A glycine, the one residue without a side chain, sits on a helix amid the charged and hydrophobic residues of this site. The target is dihydroneopterin aldolase from Rhodocyclales, and the binder is an antibody Fv. The structures and binding effects described here may be plausible, but all are computed and none measured.

Target sequence: MNQIFIENIRAQAQVGIYPEELTVSQPVVLSLWLGIHGRAARSDRIEDTIDYAVLVARVRSALSKRRFGLLEHLAEHLTGLIFDEFRPLSVELSVHKPDVLPEVGRVGVMIARELEQHISTARAPRYETA

Starting design: VH: QVQLQESGPGLVKPSETLSLTCTVSGFSVDDYSWHWVRQAPGKGLEWLGVIKFSGSTNYNTPFTSRLTISVDTSKNQFSLKLSSVTAADTAVYYCARLWYQAFDHWGQGTLVTVSS VL: EIVLTQSPDFQSVTPKEKVTITCRASQSVGKLLHWYQQKPDQSPKLLIKHASTLESGIPSRFSGSGSGTDFTLTINSLEAEDAATYYCQQTYSYPYTFGQGTKLEIK

In silico complex, binder last:
């Protein structure tokens, strides 16, 4: 299984549970590794791969349009949108807030999902949708 | 929670355009991919198409020339227009949400009859 | 386009019996095959996603199995409320397609 990767996507997101975070956007940094079929290497056709410029634009748009409490919820939401719109075989996603704590490099969440694995480990009953 | 409700005229004349709206409650219409599925009386389910959260669409092959799916973010709605209808387009029309590649929420359905 | 063929089209069954419905795809869909229940005058309801994963709130008497081209929905100890039409559906590739449906009636 081949992967497309897009590292260090810089975006603004409304995320956090503290009162000072509730009405502001803040910077987040995202990285994605998307499993794809090897057919794109053989066919040289766009339909056998993922248009990463479109993907980045959609991730930024999704983050700008709503508020998230937890980074884990943000990560799960984006992963679901990526599966449904771009239909990769798998998604690995990291997201962090830069400079959140003194003397800490970064703090964030990393998730990995294959559709079978996502269903087995993170079935809809294991997380709440608002 | 996510709730979907179809609305529109129940009777459409042949050769005219069938127009339906799905009102989304509980989430922004911009957050998901939205689908239309129909069911002729006494028949099975037929997928019509999708508008993805990116704004791009995919339509089932028989409908590529007649179908338009669109989003109105100000009203939190998405819609279907099917032009040049015939009696074969008489069906119950459902809007649906896809989530992790399965339709987990469906509207109640609305019957559209194509008749003079 | 991927054709999904269900068997049987119709079955009349006695309560408490085990029921098996099959879905055959014209080409591999991996595990991207889902099962829906539709009662008369109601919307479809998701039962099983990704071949074998039970949707939240669905009774454990429902189960699914298979991958590739051959899939099975099983109802252990059928109940009267299970009288419905059952559809398989794939999301492996556009256009998304449904099986023709299997209608279950209770004797």
């Amino acid at each position: 299984m081949n992967q497309i990767f897009i590292e260090n996507i810089r975006a603004q997101a409304q995320v956090g549970i503290y009162p000072e975070e509730l009405t502001v956007s803040q910077p987040v940094v995202l990285s994605l590794w998307l499993g794809i079929h090897g057919r794109a290497a053989r066919s040289d056709r766009i339909e056998d791969t993922i248009d990463y410029a479109v993907l980045v634009a959609r991730v930024r748009s999704a983050l700008s349009k709503r508020r998230f409490g937890l980074l884990e919820h943000l990560a799960e939401h984006l992963t679901g949108l990526i599966f449904d719109e771009f239909r990769p075989l798998s998604v690995e996603l990291s997201v962090h807030k830069p400079d959140v704590l003194p003397e800490v490099g970064r703090v964030g969440v990393m998730i990995a999902r294959e559709l079978e694995q996502h269903i087995s480990t993170a079935r809809a009953p294991r997380y709440e949708t608002a | 929670q996510v709730q979907l409700q179809e609305s529109g005229p129940g009777l459409v004349k042949p050769s005219e355009t069938l127009s339906l709206t799905c009102t989304v409650s509980g989430f922004s219409v911009d957050d998901y991919s939205w689908h239309w599925v129909r069911q002729a009386p006494g028949k099975g389910l037929e997928w019509l198409g999708v508008i993805k959260f990116s704004g791009s669409t995919n339509y089932n092959t028989p409908f590529t020339s007649r179908l338009t799916i669109s989003v109105d973010t100000s009203k939190n709605q998405f819609s279907l227009k099917l032009s040049s209808v015939t009696a074969a387009d008489t069906a119950v029309y459902y809007c649906a949400r896809l989530w992790y590649q399965a339709f987990d929420h469906w509207g109640q359905g609305t019957l559209v009859t194509v008749s003079s | 386009e991927i054709v999904l063929t269900q068997s049987p089209d119709f079955q009349s069954v006695t309560p408490k019996e085990k029921v098996t419905i099959t879905c055959r795809a014209s080409q591999s869909v991996g595990k991207l095959l889902h099962w829906y229940q539709q009662k008369p005058d109601q919307s479809p309801k998701l039962l099983i996603k990704h071949a074998s994963t039970l949707e939240s709130g669905i009774p454990s008497r429902f189960s699914g199995s298979g991958s590739g081209t051959d899939f099975t929905l099983t109802i252990n100890s059928l109940e009267a409320e299970d009288a419905a039409t059952y559809y398989c559906q794939q999301t492996y590739s556009y256009p998304y397609t449904f099986g023709q449906g299997t209608k279950l009636e209770i004797k």

HC and LC mark residues of the antibody's heavy and light chains; all others are the target's. Numbering runs sequentially along each chain rather than by an antibody scheme. Each trial is compared with the working design, the best so far.

## Trial 1: HC Tyr100

Problem: What happens on changing HC tyrosine 100 to arginine, in CDR-H3?

Solution: The modelled interface deteriorates sharply, so tyrosine stays. It lies against Thr79, Gly80 and Phe83 and hydrogen-bonds to Glu76 and the helix backbone. The arginine variant cannot be placed reliably. A flat ring probably suits the space above the glycine better than a flexible, charged chain.

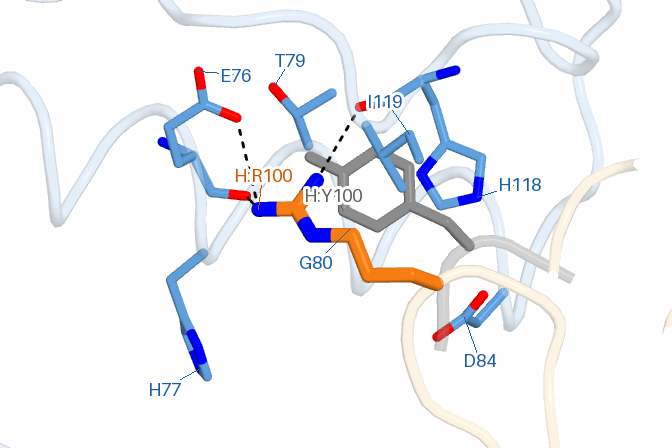
HC tyrosine 100 (gray) to arginine (orange), with target residues including Glu76, Gly80 and Asp84 in blue. Throughout, dashed lines are the polar contacts of just the one model drawn; the description keeps to bonds found in a majority of the models.

## Trial 2: HC Ser33

Problem: Does changing HC serine 33 to arginine, in CDR-H1, help?

Solution: No, the variant is far less likely to bind, by the model, and is dropped. Serine only grazes Glu85. Arginine could in principle pair with that acid, but no dependable arrangement emerges, perhaps for lack of room.

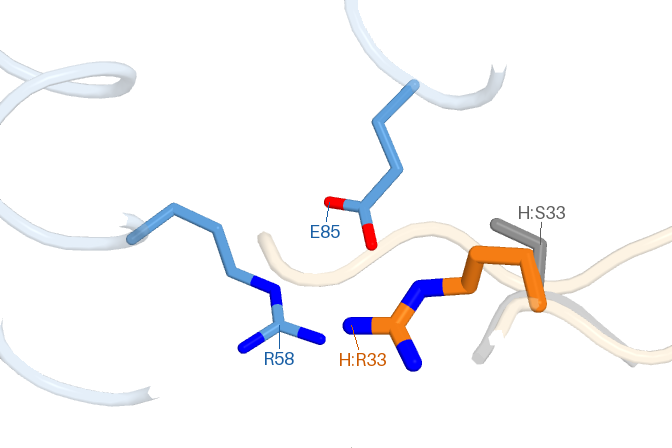
HC serine 33 to arginine, with target Arg58 and Glu85.

## Trial 3: HC Tyr100

Problem: How does changing HC tyrosine 100 to threonine fare?

Solution: It is far inferior by the score, and tyrosine remains. The variant's geometry is uncertain. Threonine keeps a hydroxyl but is probably too short to cover Gly80 and reach Glu76 as the ring does.

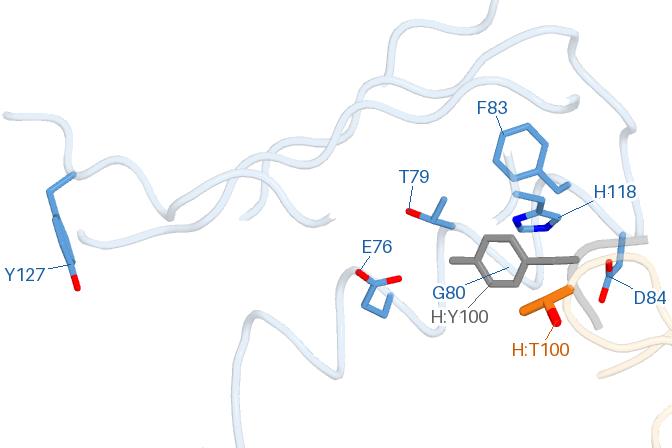
HC tyrosine 100 to threonine, with target Glu76, Thr79, Gly80 and Phe83.

## Trial 4: HC Asp31

Problem: What follows from changing HC aspartate 31 to arginine, in CDR-H1?

Solution: Binding becomes much less likely, by the model, so aspartate is kept. It forms a salt bridge with Arg66 and rests against His77. The variant's contacts are unresolved, but reversing the charge would presumably cost that bridge.

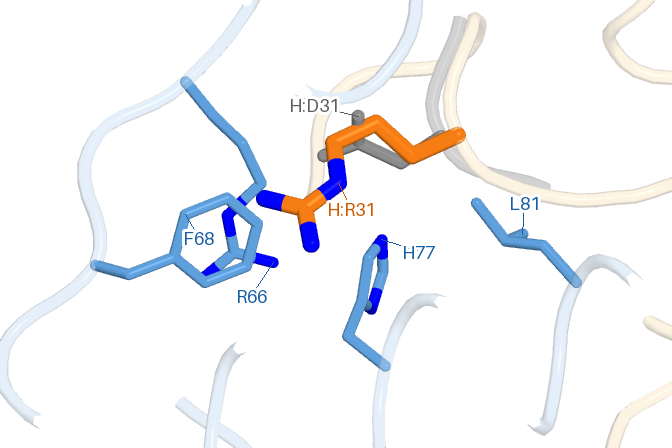
HC aspartate 31 to arginine, overlaid on the working design's pose, with target Arg66, Phe68, His77 and Leu81.

## Trial 5: HC Leu98

Problem: Is anything gained by changing HC leucine 98 to phenylalanine, in CDR-H3?

Solution: No, the modelled interface deteriorates greatly, and leucine stays. It sits against Asp84, whereas the variant has no trustworthy placement. Both side chains are hydrophobic, so the larger, stiffer ring may simply fit poorly.

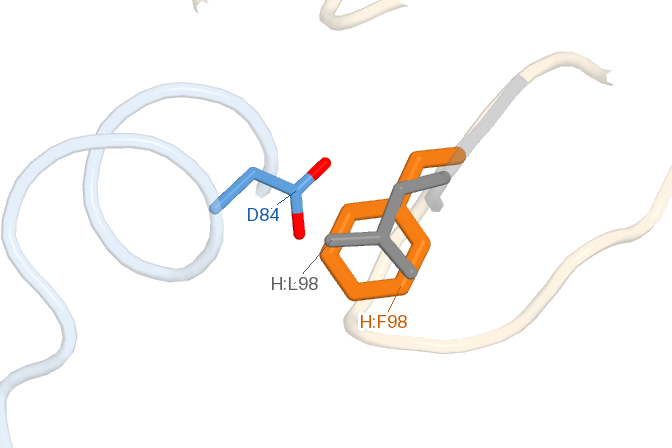
HC leucine 98 to phenylalanine, with target Asp84.

## Trial 6: LC Thr53

Problem: What comes of changing LC threonine 53 to aspartate, in CDR-L2?

Solution: The designs are about level by the score, and threonine is retained. Neither residue makes lasting contact with the target, which probably explains why the added charge matters little.

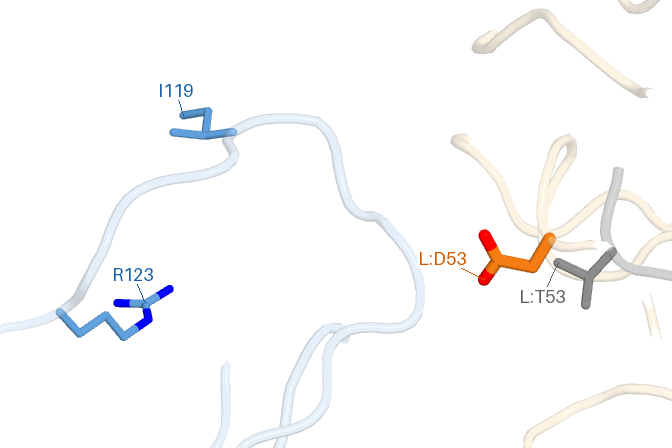
LC threonine 53 to aspartate, with target Ile119 and Arg123.

## Trial 7: HC Asp31

Problem: Does changing HC aspartate 31 to leucine pay off?

Solution: The variant is far inferior by the score and is set aside. Its position on the target is unclear, but leucine cannot form the salt bridge with Arg66. Since neutral and positive replacements both fare badly, the acid itself seems to matter.

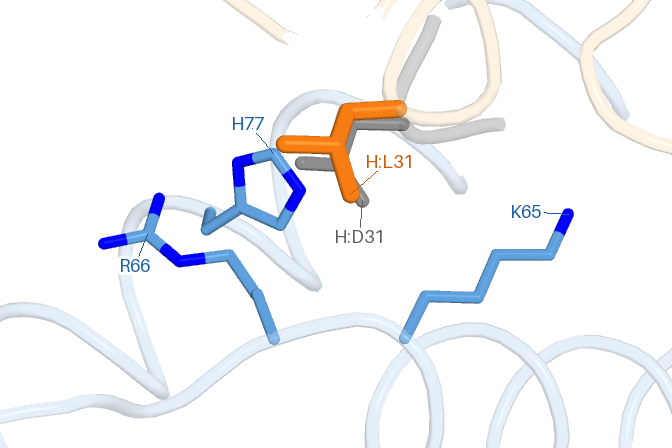
HC aspartate 31 to leucine, with target Lys65, Arg66 and His77.

## Trial 8: HC Leu98

Problem: What is the effect of changing HC leucine 98 to arginine?

Solution: By the model, the antibody is much less likely to bind, so leucine remains. Its contact with Asp84 might suggest an opening for a salt bridge, yet no convincing complex results. As with phenylalanine, the side chain may be too large.

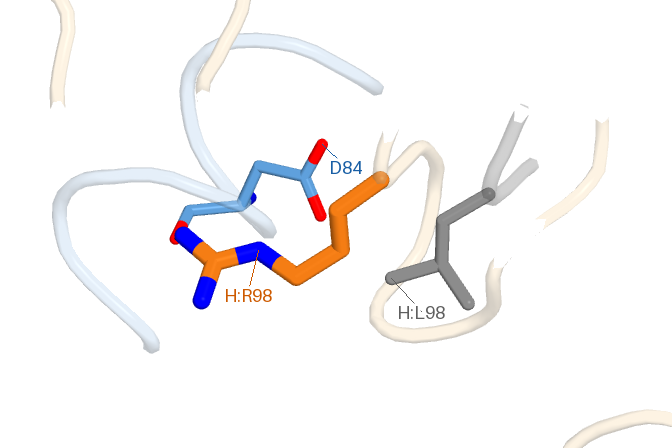
HC leucine 98 to arginine, with target Asp84.

## Trial 9: HC Tyr32

Problem: How does the design respond to changing HC tyrosine 32 to phenylalanine, in CDR-H1?

Solution: The modelled interface deteriorates, and the change is discarded. Tyrosine leans on His77, while the variant's contacts cannot be established. Only the hydroxyl is removed, and it shows no hydrogen bond to the target, so the contacts leave this loss unexplained.

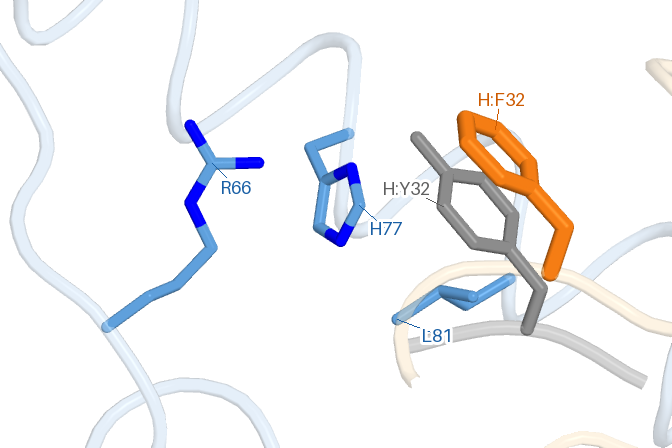
HC tyrosine 32 to phenylalanine, with target Arg66, His77 and Leu81.

## Trial 10: HC Trp99

Problem: What does changing HC tryptophan 99 to tyrosine, in CDR-H3, do?

Solution: The variant is about as likely to bind, by the model, so tryptophan is kept. Tryptophan covers His77, Gly80 and Leu81; tyrosine touches Gly80 and hydrogen-bonds to the Glu76 backbone, a bond HC Tyr100 loses. HC Gln101 gains a bond to Arg87, and LC contacts shift around Glu116 and Gln117. Gains and losses appear to cancel.

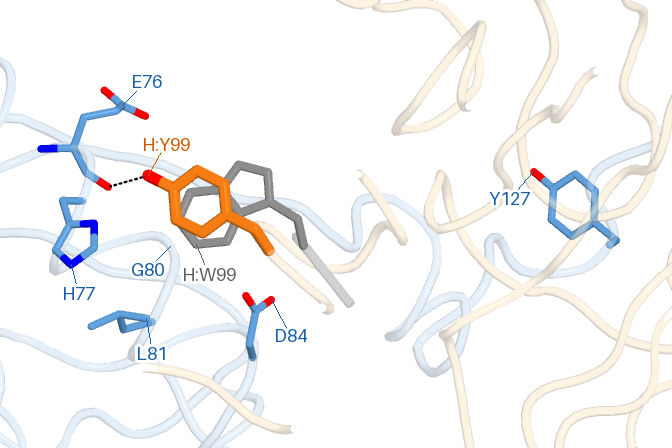
HC tryptophan 99 to tyrosine, with target Glu76, His77, Gly80 and Leu81.

## Trial 11: LC Tyr96

Problem: Does changing LC tyrosine 96 to glutamine, in CDR-L3, help?

Solution: Yes, the modelled interface improves, and glutamine enters the working design. Old and new residues alike only brush Arg87. Elsewhere, HC Gln101 gains a hydrogen bond to that arginine, and LC Lys31 leaves Glu116. The benefit may be indirect, although the same new bond accompanies no net gain in trial 10.

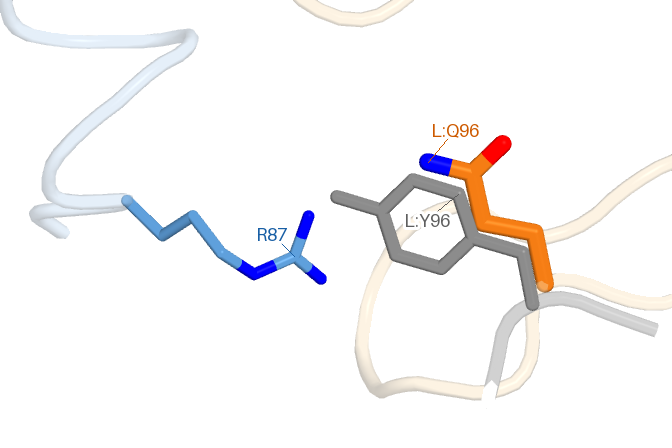
LC tyrosine 96 to glutamine, with target Arg87.

## Trial 12: HC Tyr32

Problem: What results from changing HC tyrosine 32 to proline?

Solution: This design is far inferior by the score, so tyrosine stays. The ring that meets His77 is gone, and the modelled complex is too uncertain to interpret. Proline also restricts the backbone and may distort CDR-H1.

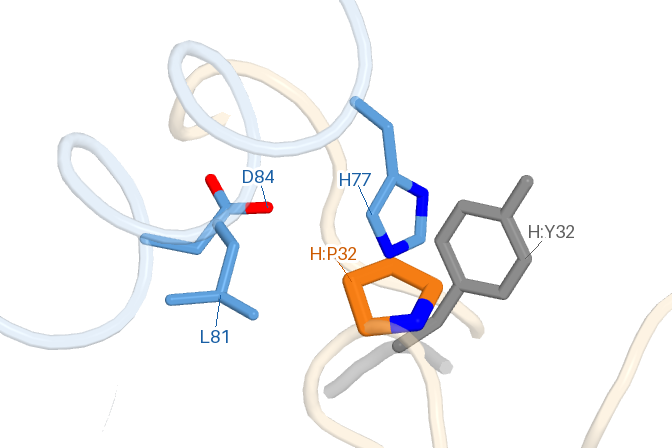
HC tyrosine 32 to proline, with target His77, Leu81 and Asp84.

## Trial 13: HC Trp99

Problem: With LC Gln96 in place, how does changing HC tryptophan 99 to tyrosine fare?

Solution: The variant is more likely to bind, by the model, and becomes the working design. The smaller ring keeps Gly80 but gives up His77 and Leu81. HC Tyr32 now reaches Leu81, and HC Tyr100 meets Leu115 while losing its bonds to the Glu76 and Gly80 backbone. LC Tyr92 parts from His37. These exchanges do not clearly explain the gain, but comparison with trial 10 suggests it depends on LC Gln96.

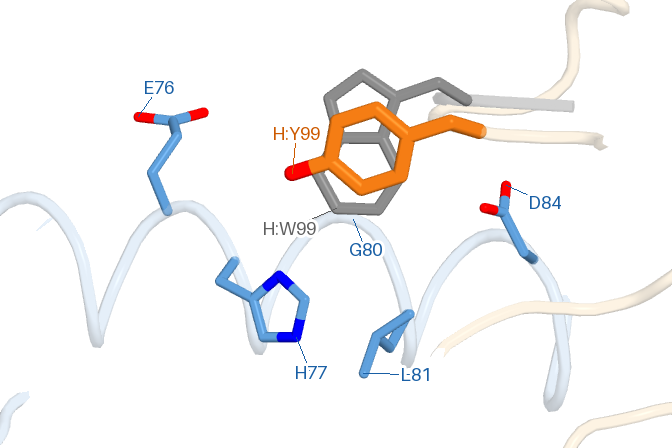
HC tryptophan 99 to tyrosine, with target His77, Gly80, Leu81 and Asp84.

## Trial 14: HC Gln101

Problem: What happens on changing HC glutamine 101 to leucine, in CDR-H3?

Solution: The result is superior by the score and is carried forward. Glutamine hydrogen-bonds to Arg87 and the Phe83 backbone and touches Leu115. Leucine instead nestles against Phe83 and Arg87, keeping the bond from its own backbone to Asp84. LC Tyr92 gains a hydrogen bond to Glu116, while HC Tyr99 leaves Gly80, and HC Tyr100 and LC His50 leave Leu115. Hydrophobic contact with Phe83 and the arginine's carbon chain plausibly outweighs the losses.

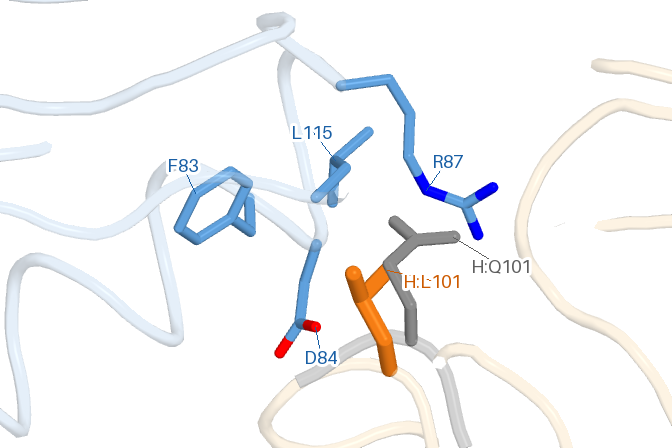
HC glutamine 101 to leucine, with target Phe83, Asp84, Arg87 and Leu115.

## The resulting design

The best design combines LC tyrosine 96 to glutamine, HC tryptophan 99 to tyrosine and HC glutamine 101 to leucine. It is far superior to the start by the score, with moderate confidence in its predicted interface.

Final design: VH: QVQLQESGPGLVKPSETLSLTCTVSGFSVDDYSWHWVRQAPGKGLEWLGVIKFSGSTNYNTPFTSRLTISVDTSKNQFSLKLSSVTAADTAVYYCARLYYLAFDHWGQGTLVTVSS VL: EIVLTQSPDFQSVTPKEKVTITCRASQSVGKLLHWYQQKPDQSPKLLIKHASTLESGIPSRFSGSGSGTDFTLTINSLEAEDAATYYCQQTYSYPQTFGQGTKLEIK

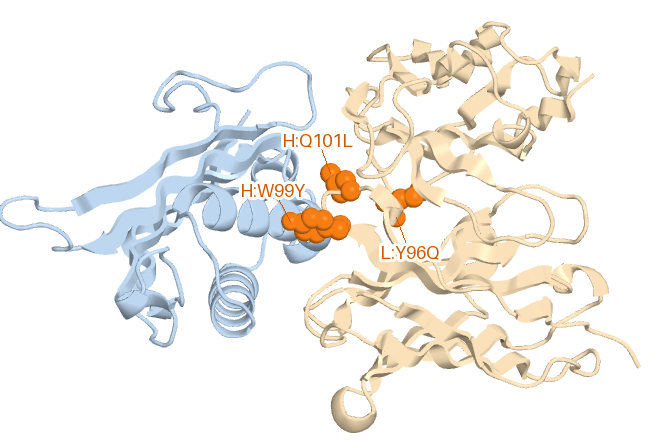
The final complex, with the target pale blue, the binder pale orange and the changed side chains as orange spheres.

## What this target wants

The predictions favor a CDR-H3 that covers the helix from Glu76 to Asp84 and bonds to Asp84 through its backbone. That means a modestly sized leucine at HC 98, a tyrosine over Gly80 at HC 100 and a hydrophobic leucine beside Phe83 at HC 101. Tyrosine at HC 99, which finally contacts His77 and Leu81, is preferred once LC Gln96 is present.

In CDR-H1, they favor tyrosine at HC 32 and an acid at HC 31, which pairs with Arg66 at first and joins HC Asp30 on Lys65 in the final design. HC Lys52, HC Phe53 and HC Ser54 gather around Glu85, and LC Tyr92 and LC Tyr94 meet Glu116 and Arg87 respectively, though these positions are untested.

The predictions argue against replacing HC Tyr100, HC Tyr32 or HC Asp31, or enlarging HC Ser33 or HC Leu98. A nearby target acid is not reason enough to add arginine, which fares badly everywhere it is tried.